Biochemist: The target is a MoaF-like domain-containing protein from the Chryseobacterium group.

Target sequence: MKQILFFLLTISIFLTSCDEKKQSKMEKQVLNKTELKDIIGKTYEFNYSDKYVYHIKFESDSTVNWKLVKGEFPGAREETDKYISTQINENVLFVSWVEKSGLGYCNIMDFNTNNLTTHARQDNSVFVNPGKFKEVK

Starting minibinder sequence: SEEIRRRALKRIMKLFFKIISEAEKAKQAGEFDPYNPSPIVKAAAADLKENAKHLTKKEQKGVYSFLDAHGAAQAVLDVVQEVIDQ

Modelled complex:
């Protein structure tokens, strides 16, 4: 983490003159519209640092199947749960569900960057699990 | 027994969240000490030890792997290793 931050500071020296304009053009060029209807029936890989990897299938507008495909875990490795979704903007979906064990998951899927942010919750504790996602098949 | 193991596993899932959440808070505050975590984490580790004794060896290794992957204090990992080694 510290090495990555230091490396990024070094790179910024070379890009100072046009950063704002280049960033604006890149955002317009890469923006896509992705709504809940566009992901129903699809399976996504949720990859948390290449250590824990899940396959997430949006079976319908109200049910999701998740399956742990990489990583050692002492609990359940697959389940189908009810989920809810909120469209944050044209390219960002907020999807959330509660496992049968009571574990809560709130996931922000950014389809412009393929960045995934998961907040996992149980009782009075929350942890943040950043990751990446991509469509499988 | 299978009932005791299932209850232990449920408790361990709750302890995962407490241990990982406290480690993240400590890291964000610049206060993370992997060898001397807070009293809250020490108490959770003791509870984890008692519950992990009832798991299979494979499940105990899964507890270690998950906590390690999510940045738990080394003192907690050492407690789990003690259980694995017994």
């Amino acid at each position: 983490m510290k090495q990555i931050l230091f490396f990024l500071l070094t790179i910024s020296i070379f890009l100072t003159s046009c950063d704002e304009k280049k960033q604006s053009k890149m955002e317009k060029q890469v923006l896509n519209k992705t709504e809940l209807k566009d992901i129903i029936g699809k399976t996504y890989e949720f990859n948390y640092s290449d250590k824990y990897v899940y396959h997430i299938k949006f079976e319908s507008d109200s049910t999701v199947n998740w399956k742990l495909v990489k990583g050692e875990f002492p609990g359940a490795r697959e389940e189908t749960d009810k989920y809810i979704s909120t469209q944050i903007n044209e390219n960002v979906l907020f999807v959330s569900w509660v496992e049968k064990s009571g574990l809560g998951y709130c996931n922000i899927m950014d389809f412009n960057t393929n960045n995934l942010t998961t907040h996992a919750r149980q009782d009075n504790s929350v942890f943040v699990n950043p990751g990446k996602f991509k469509e499988v098949k | 027994s299978e009932e005791i193991r299932r209850r232990a596993l449920k408790r361990i899932m709750k302890l995962f969240f407490k241990i990982i959440s406290e480690a993240e808070k400590a890291k964000q505050a610049g206060e993370f000490d992997p060898y001397n975590p807070s009293p809250i984490v020490k108490a959770a580790a003791a509870d984890l030890k008692e519950n992990a004794k009832h798991l299979t060896k494979k499940e105990q290794k899964g507890v270690y792997s998950f906590l390690d992957a999510h940045g738990a204090a080394q003192a907690v990992l050492d407690v789990v290793q003690e259980v694995i080694d017994q």

Structural biologist: All structures and binding effects here are predicted rather than measured.

Biochemist: What does p.Ser65Thr do, in the binder's third helix?

Structural biologist: Predicted binding is weaker. Ser65 only grazes target Tyr52 and Glu72, and the threonine variant cannot be placed reliably on the target. Threonine branches at its beta carbon, which may suit this helix poorly, but there are no new contacts to judge by.

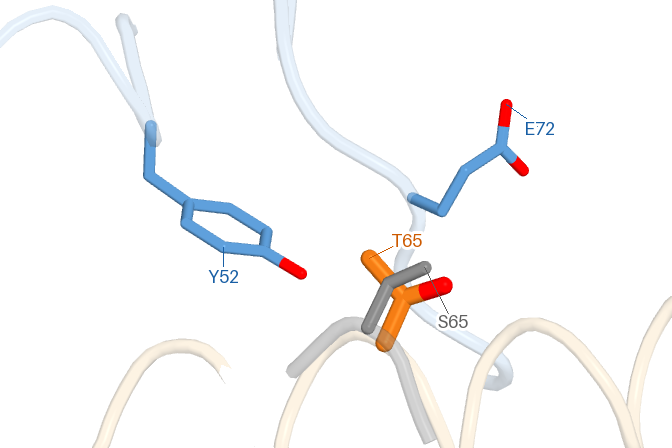
The p.Ser65Thr swap beside target Tyr52 and Glu72, with the old side chain gray, the new one orange and target residues blue. Here and below, any dashes link polar atoms that lie close in one sampled model; the text counts only contacts that most of the models share.

Biochemist: And p.Lys18Leu/p.Ser65His/p.Ala69Gln, spanning the first and third helices?

Structural biologist: That makes predicted binding much weaker. In the parent sequence, Lys18 brushes target Ser125, Ser65 lies near target Tyr52 and Glu72, and Ala69 rests against target Lys51 and Tyr52. The variant yields no dependable complex, and the blame cannot be divided among its swaps.

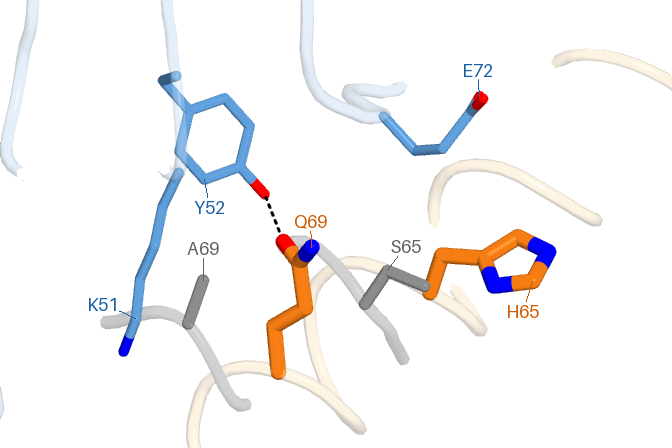
The p.Ser65His/p.Ala69Gln swaps with target Lys51, Tyr52 and Glu72.

Biochemist: How does p.Phe16Met fare, in the first helix?

Structural biologist: Predicted binding is much stronger, and this variant becomes the parent sequence. Methionine lies against target Phe73 and Pro74, just as phenylalanine does, while binder Phe17 loses its contact with target Arg121. With no new partner to explain the gain, I infer that a flexible, unbranched hydrophobic chain fits this target loop better than a rigid ring.

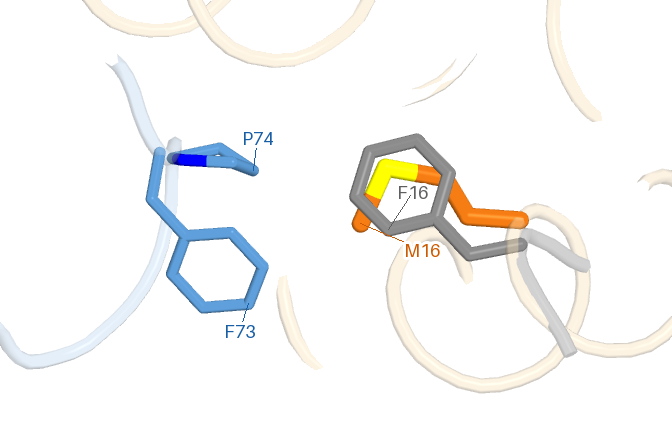
The p.Phe16Met swap with target Phe73 and Pro74.

Biochemist: What about p.Ala69Glu, which adds a negative charge to the third helix?

Structural biologist: It weakens predicted binding, so alanine stays. In the current parent sequence, Ala69 touches target Tyr52. Glutamate keeps that contact and forms a salt bridge with target Lys51. The ion pair may not repay the cost of stripping water from a carboxylate beside an aromatic ring.

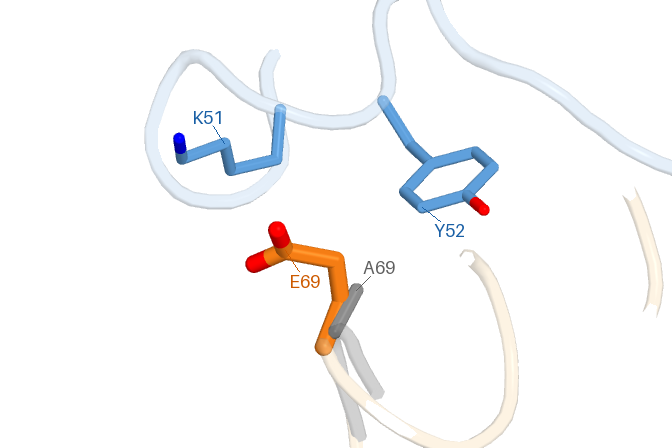
The p.Ala69Glu swap with target Lys51 and Tyr52.

Biochemist: What happens with p.Leu9His/p.Ser65Asn/p.Phe66Glu?

Structural biologist: Predicted binding is far weaker, with no trustworthy arrangement of the two proteins. In the parent sequence, Leu9 of the first helix meets target Pro74, and Ser65 skims target Tyr52 and Glu72. Binder Phe66 sits against target Tyr52 and Phe73, with a backbone hydrogen bond to that tyrosine. Making two hydrophobic contact residues polar is a plausible cause, though no swap is isolated here.

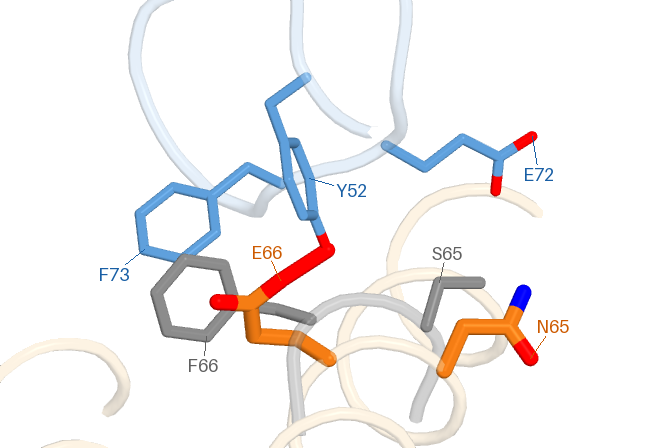
The p.Ser65Asn/p.Phe66Glu swaps with target Tyr52, Glu72 and Phe73.

Biochemist: And p.Ser21Ala, in the first helix?

Structural biologist: Predicted binding is about the same, and the parent sequence keeps serine. Ser21 contacts target Ser125 and hydrogen bonds to the backbone of target Val126, whereas alanine hardly reaches either. Perhaps that bond is worth little in competition with water, or alanine's preference for helices offsets its loss.

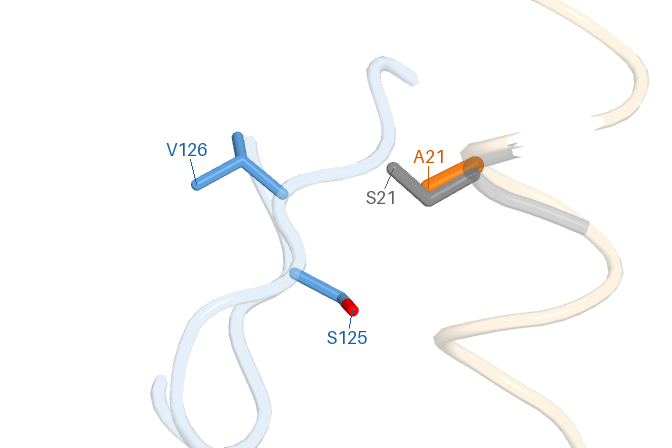
The p.Ser21Ala swap with target Ser125 and Val126.

Biochemist: What does p.Gly62Val do in the third helix?

Structural biologist: The variant has much weaker predicted binding. Gly62 is only lightly in touch with target Tyr52, Glu72, Phe73 and Pro74. Valine presses against the last three, and binder Phe17 gains target Phe73. However, binder Met16 loses that same ring, and binder Phe66 loses its backbone hydrogen bond to target Tyr52. Branching so close to the backbone may push neighboring contacts out of place.

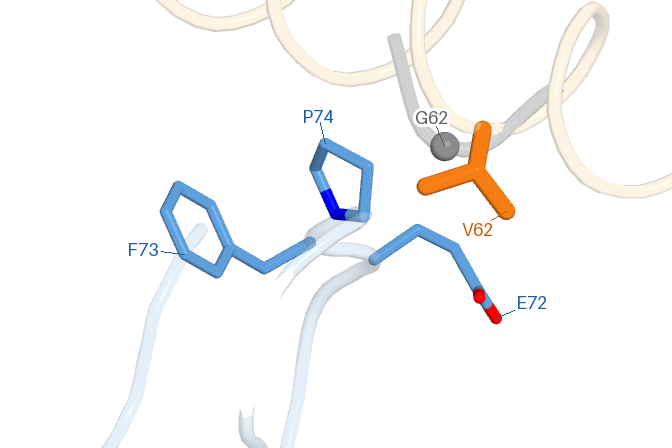
The p.Gly62Val swap with target Glu72, Phe73 and Pro74.

Biochemist: How does p.Ala69Asp compare with the parent sequence?

Structural biologist: Its predicted binding is weaker. Where alanine touches only target Tyr52, aspartate also reaches target Lys51 and hydrogen bonds to the tyrosine, but the bond between that tyrosine and the backbone of binder Phe66 disappears. Both acidic swaps fall behind alanine, suggesting that a small, uncharged, helix-friendly residue suits this spot.

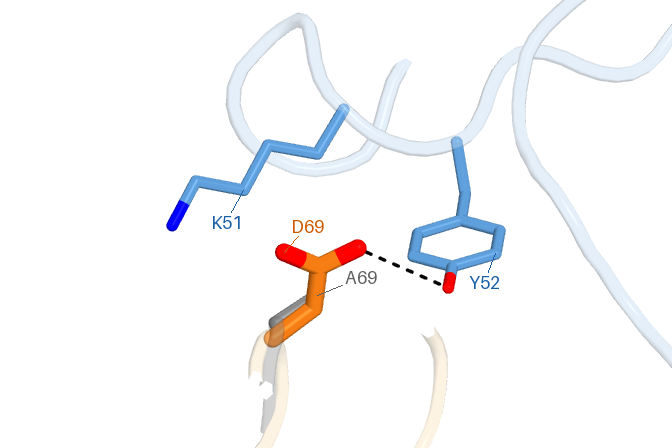
The p.Ala69Asp swap with target Lys51 and Tyr52.

Biochemist: Back in the first helix, what about p.Ile20Tyr?

Structural biologist: Predicted binding comes out weaker. Both side chains lean on Phe127 in a target strand, and tyrosine adds a hydrogen bond to the backbone of target Val128. Elsewhere, binder Phe66 no longer nestles against target Tyr52. The larger residue may shift how the helices sit, costing more than the new bond supplies.

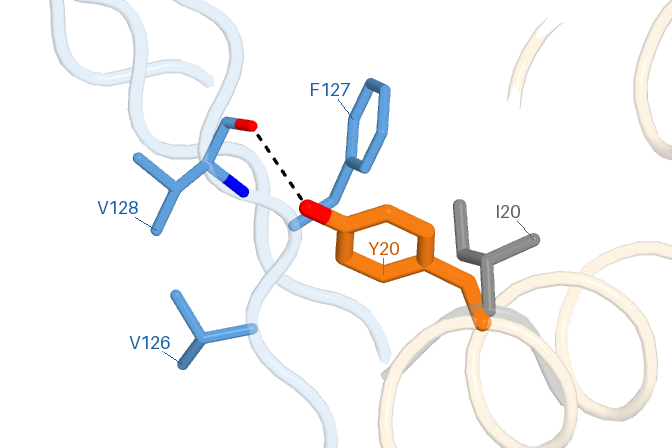
The p.Ile20Tyr swap with target Val126, Phe127 and Val128.

Biochemist: What comes of p.Met16Val/p.Glu59Phe/p.Ala69Tyr?

Structural biologist: Much weaker predicted binding, and no reliable model of the complex. In the parent sequence, Met16 covers target Phe73 and Pro74, Glu59 of the third helix just brushes that proline, and Ala69 meets target Tyr52. Valine may lack methionine's reach, and the new rings may crowd the interface, but these effects cannot be separated.

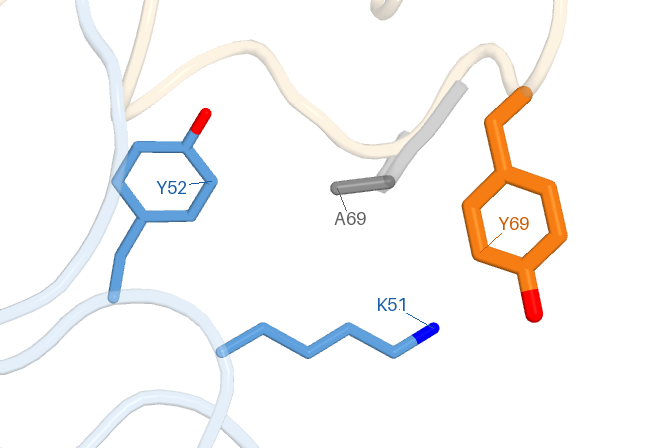
The p.Ala69Tyr swap with target Lys51 and Tyr52, with the variant overlaid on the parent sequence's pose.

Biochemist: And p.Glu24Gln, in the first helix?

Structural biologist: Predicted binding is stronger, so Gln24 joins Met16 in the parent sequence. Glutamate has no consistent target contact, while glutamine rests on target Phe127 and hydrogen bonds to the backbone of target Val128. An amide can donate a hydrogen bond where a carboxylate cannot, which probably helps along this strand. Binder Met13, Phe17 and Phe66 also gain contacts with target Pro74, Arg121 and Phe127, respectively, although binder Met16 loses target Phe73.

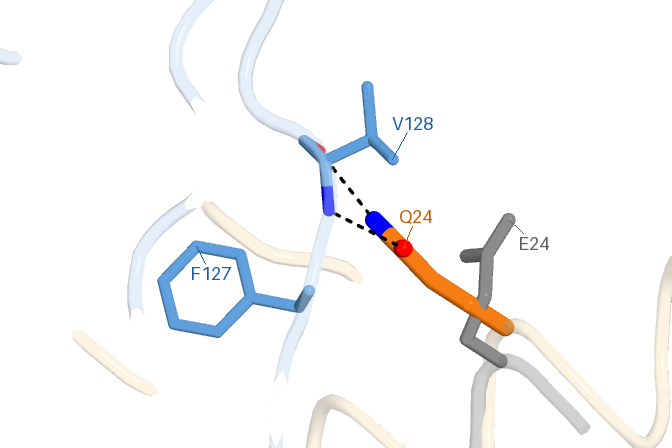
The p.Glu24Gln swap with target Phe127 and Val128.

Biochemist: What does the same exchange do in the third helix, as p.Glu59Gln?

Structural biologist: It leaves predicted binding essentially unchanged, and the variant is set aside. Both residues touch target Pro74, and glutamine adds a hydrogen bond to its backbone. That bond may simply replace an equally good one with water.

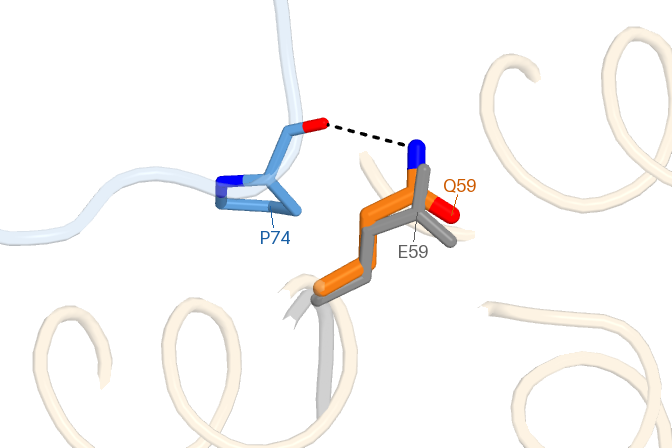
The p.Glu59Gln swap with target Pro74.

Biochemist: And reversing the charge, with p.Glu59Lys?

Structural biologist: Predicted binding again holds about level, so the parent sequence stands. Lysine lies against target Pro74 as glutamate does. With acidic, neutral and basic residues faring alike, charge seems to matter little at this position.

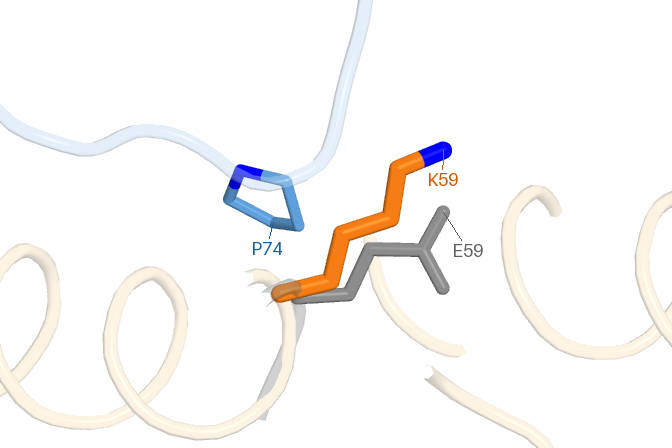
The p.Glu59Lys swap with target Pro74.

Biochemist: How does p.Met13Ile/p.Glu59Gln/p.Gly62His fare, across the first and third helices?

Structural biologist: It gives stronger predicted binding, and all three swaps enter the parent sequence. Ile13 keeps methionine's contact with target Phe73 but drops target Pro74, which Gln59 now only skims. His62 settles against target Glu72, Phe73 and Pro74, which glycine scarcely reaches, and hydrogen bonds to the Phe73 backbone. Binder Met16 and Phe17 gain target Phe73, and binder Gln24 adds packing against target Val128. Meanwhile, binder Phe17 loses target Arg121, and both it and binder Phe66 lose target Phe127.

Histidine's flat ring, branching farther from the backbone, may fit where valine does not. Still, only p.Glu59Gln has a result on its own, a neutral one, so the credit belongs to the combination.

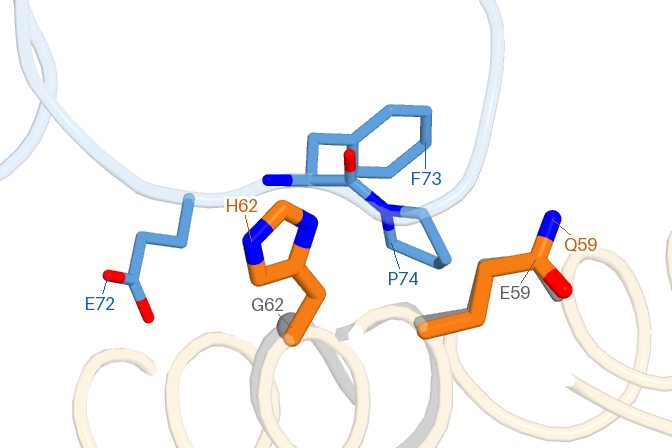
The p.Glu59Gln/p.Gly62His swaps with target Glu72, Phe73 and Pro74.

Biochemist: What about p.Ile13Phe/p.Ile20Leu/p.Phe66Ile, all exchanges among hydrophobic residues?

Structural biologist: Predicted binding becomes far weaker. Phe13 extends beyond target Phe73 to Pro74 and Gly75, Leu20 retains target Phe127, and Ile66 keeps target Tyr52 and Phe73 while adding Pro74. Yet binder Met16 loses both target Phe73 and Pro74, and binder Phe17 trades target Phe73 for Phe127. Together, the altered shapes may displace Met16 from the loop.

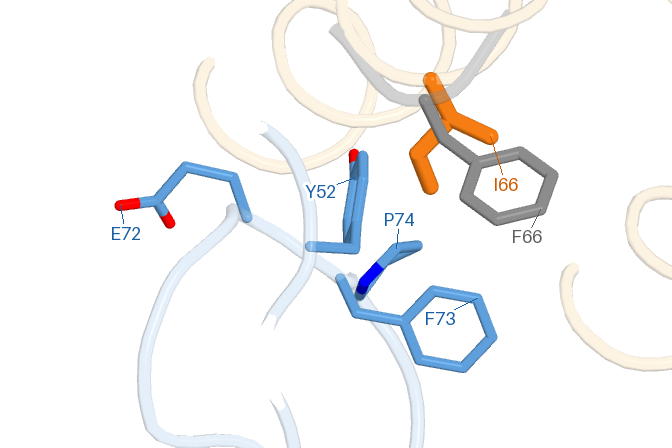
The p.Phe66Ile swap with target Tyr52, Glu72, Phe73 and Pro74.

Biochemist: And p.Leu9Ser, in the first helix?

Structural biologist: That swap makes predicted binding much weaker. Leucine's packing against target Pro74 gives way to a hydrogen bond from serine to the proline's backbone. Binder His62 loses its bond to the target Phe73 backbone, and binder Ser65 loses one to target Glu72. New contacts of binder Ile13 with target Leu103, and binder Phe17 with target Arg121 and Phe127, do not compensate. Leucine's nonpolar cover probably helps keep this loop seated.

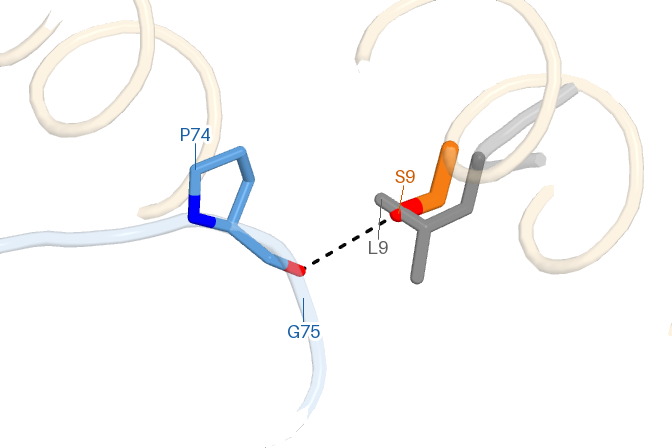
The p.Leu9Ser swap with target Pro74 and Gly75.

Biochemist: Which variant ranks highest overall?

Structural biologist: The one carrying p.Met13Ile/p.Phe16Met/p.Glu24Gln/p.Glu59Gln/p.Gly62His. Its predicted binding is much stronger than that of the starting design, and its interface is modelled with confidence.

Final sequence: SEEIRRRALKRIIKLMFKIISEAQKAKQAGEFDPYNPSPIVKAAAADLKENAKHLTKKQQKHVYSFLDAHGAAQAVLDVVQEVIDQ

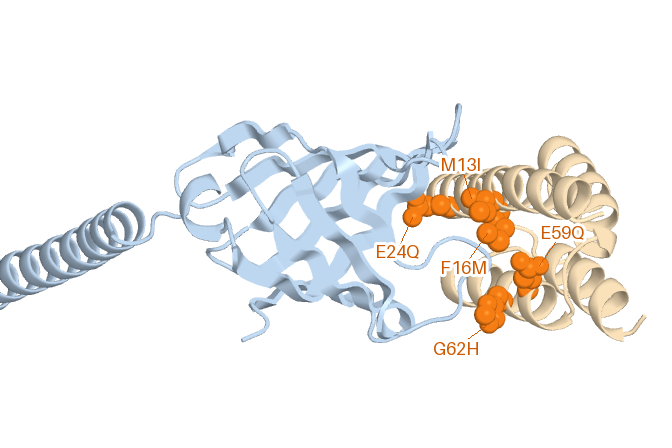
The whole final complex, with the target pale blue, the binder pale orange and side chains that differ from the start as orange spheres.

Biochemist: So what does this target want from a binder?

Structural biologist: The predictions favor well-fitted hydrophobic cover over the target's Phe73 and Pro74 loop, most clearly leucine at binder position 9 and flexible methionine at 16. Binder Ile13 and His62 are supported as part of a combination, and Val63 also touches the proline.

Along the target strands, they favor binder Ile20 against target Phe127 and a neutral amide at 24 to bond with the target Val128 backbone. Binder Phe66, small Ala69 and His70 surround target Tyr52. Binder Phe17 contacts target Phe73, Leu103, Ala120 and Gln122, and binder Lys14 forms a salt bridge with target Asp123, though no variant probes positions 14, 17, 63 or 70. Binder positions 21 and 59 tolerate the single swaps made there.

The predictions disfavor serine at 9, tyrosine at 20, beta-branched residues at 62 and 65, and acids at 69. An added hydrogen bond or salt bridge does not ensure stronger predicted binding, especially when existing hydrophobic packing is lost.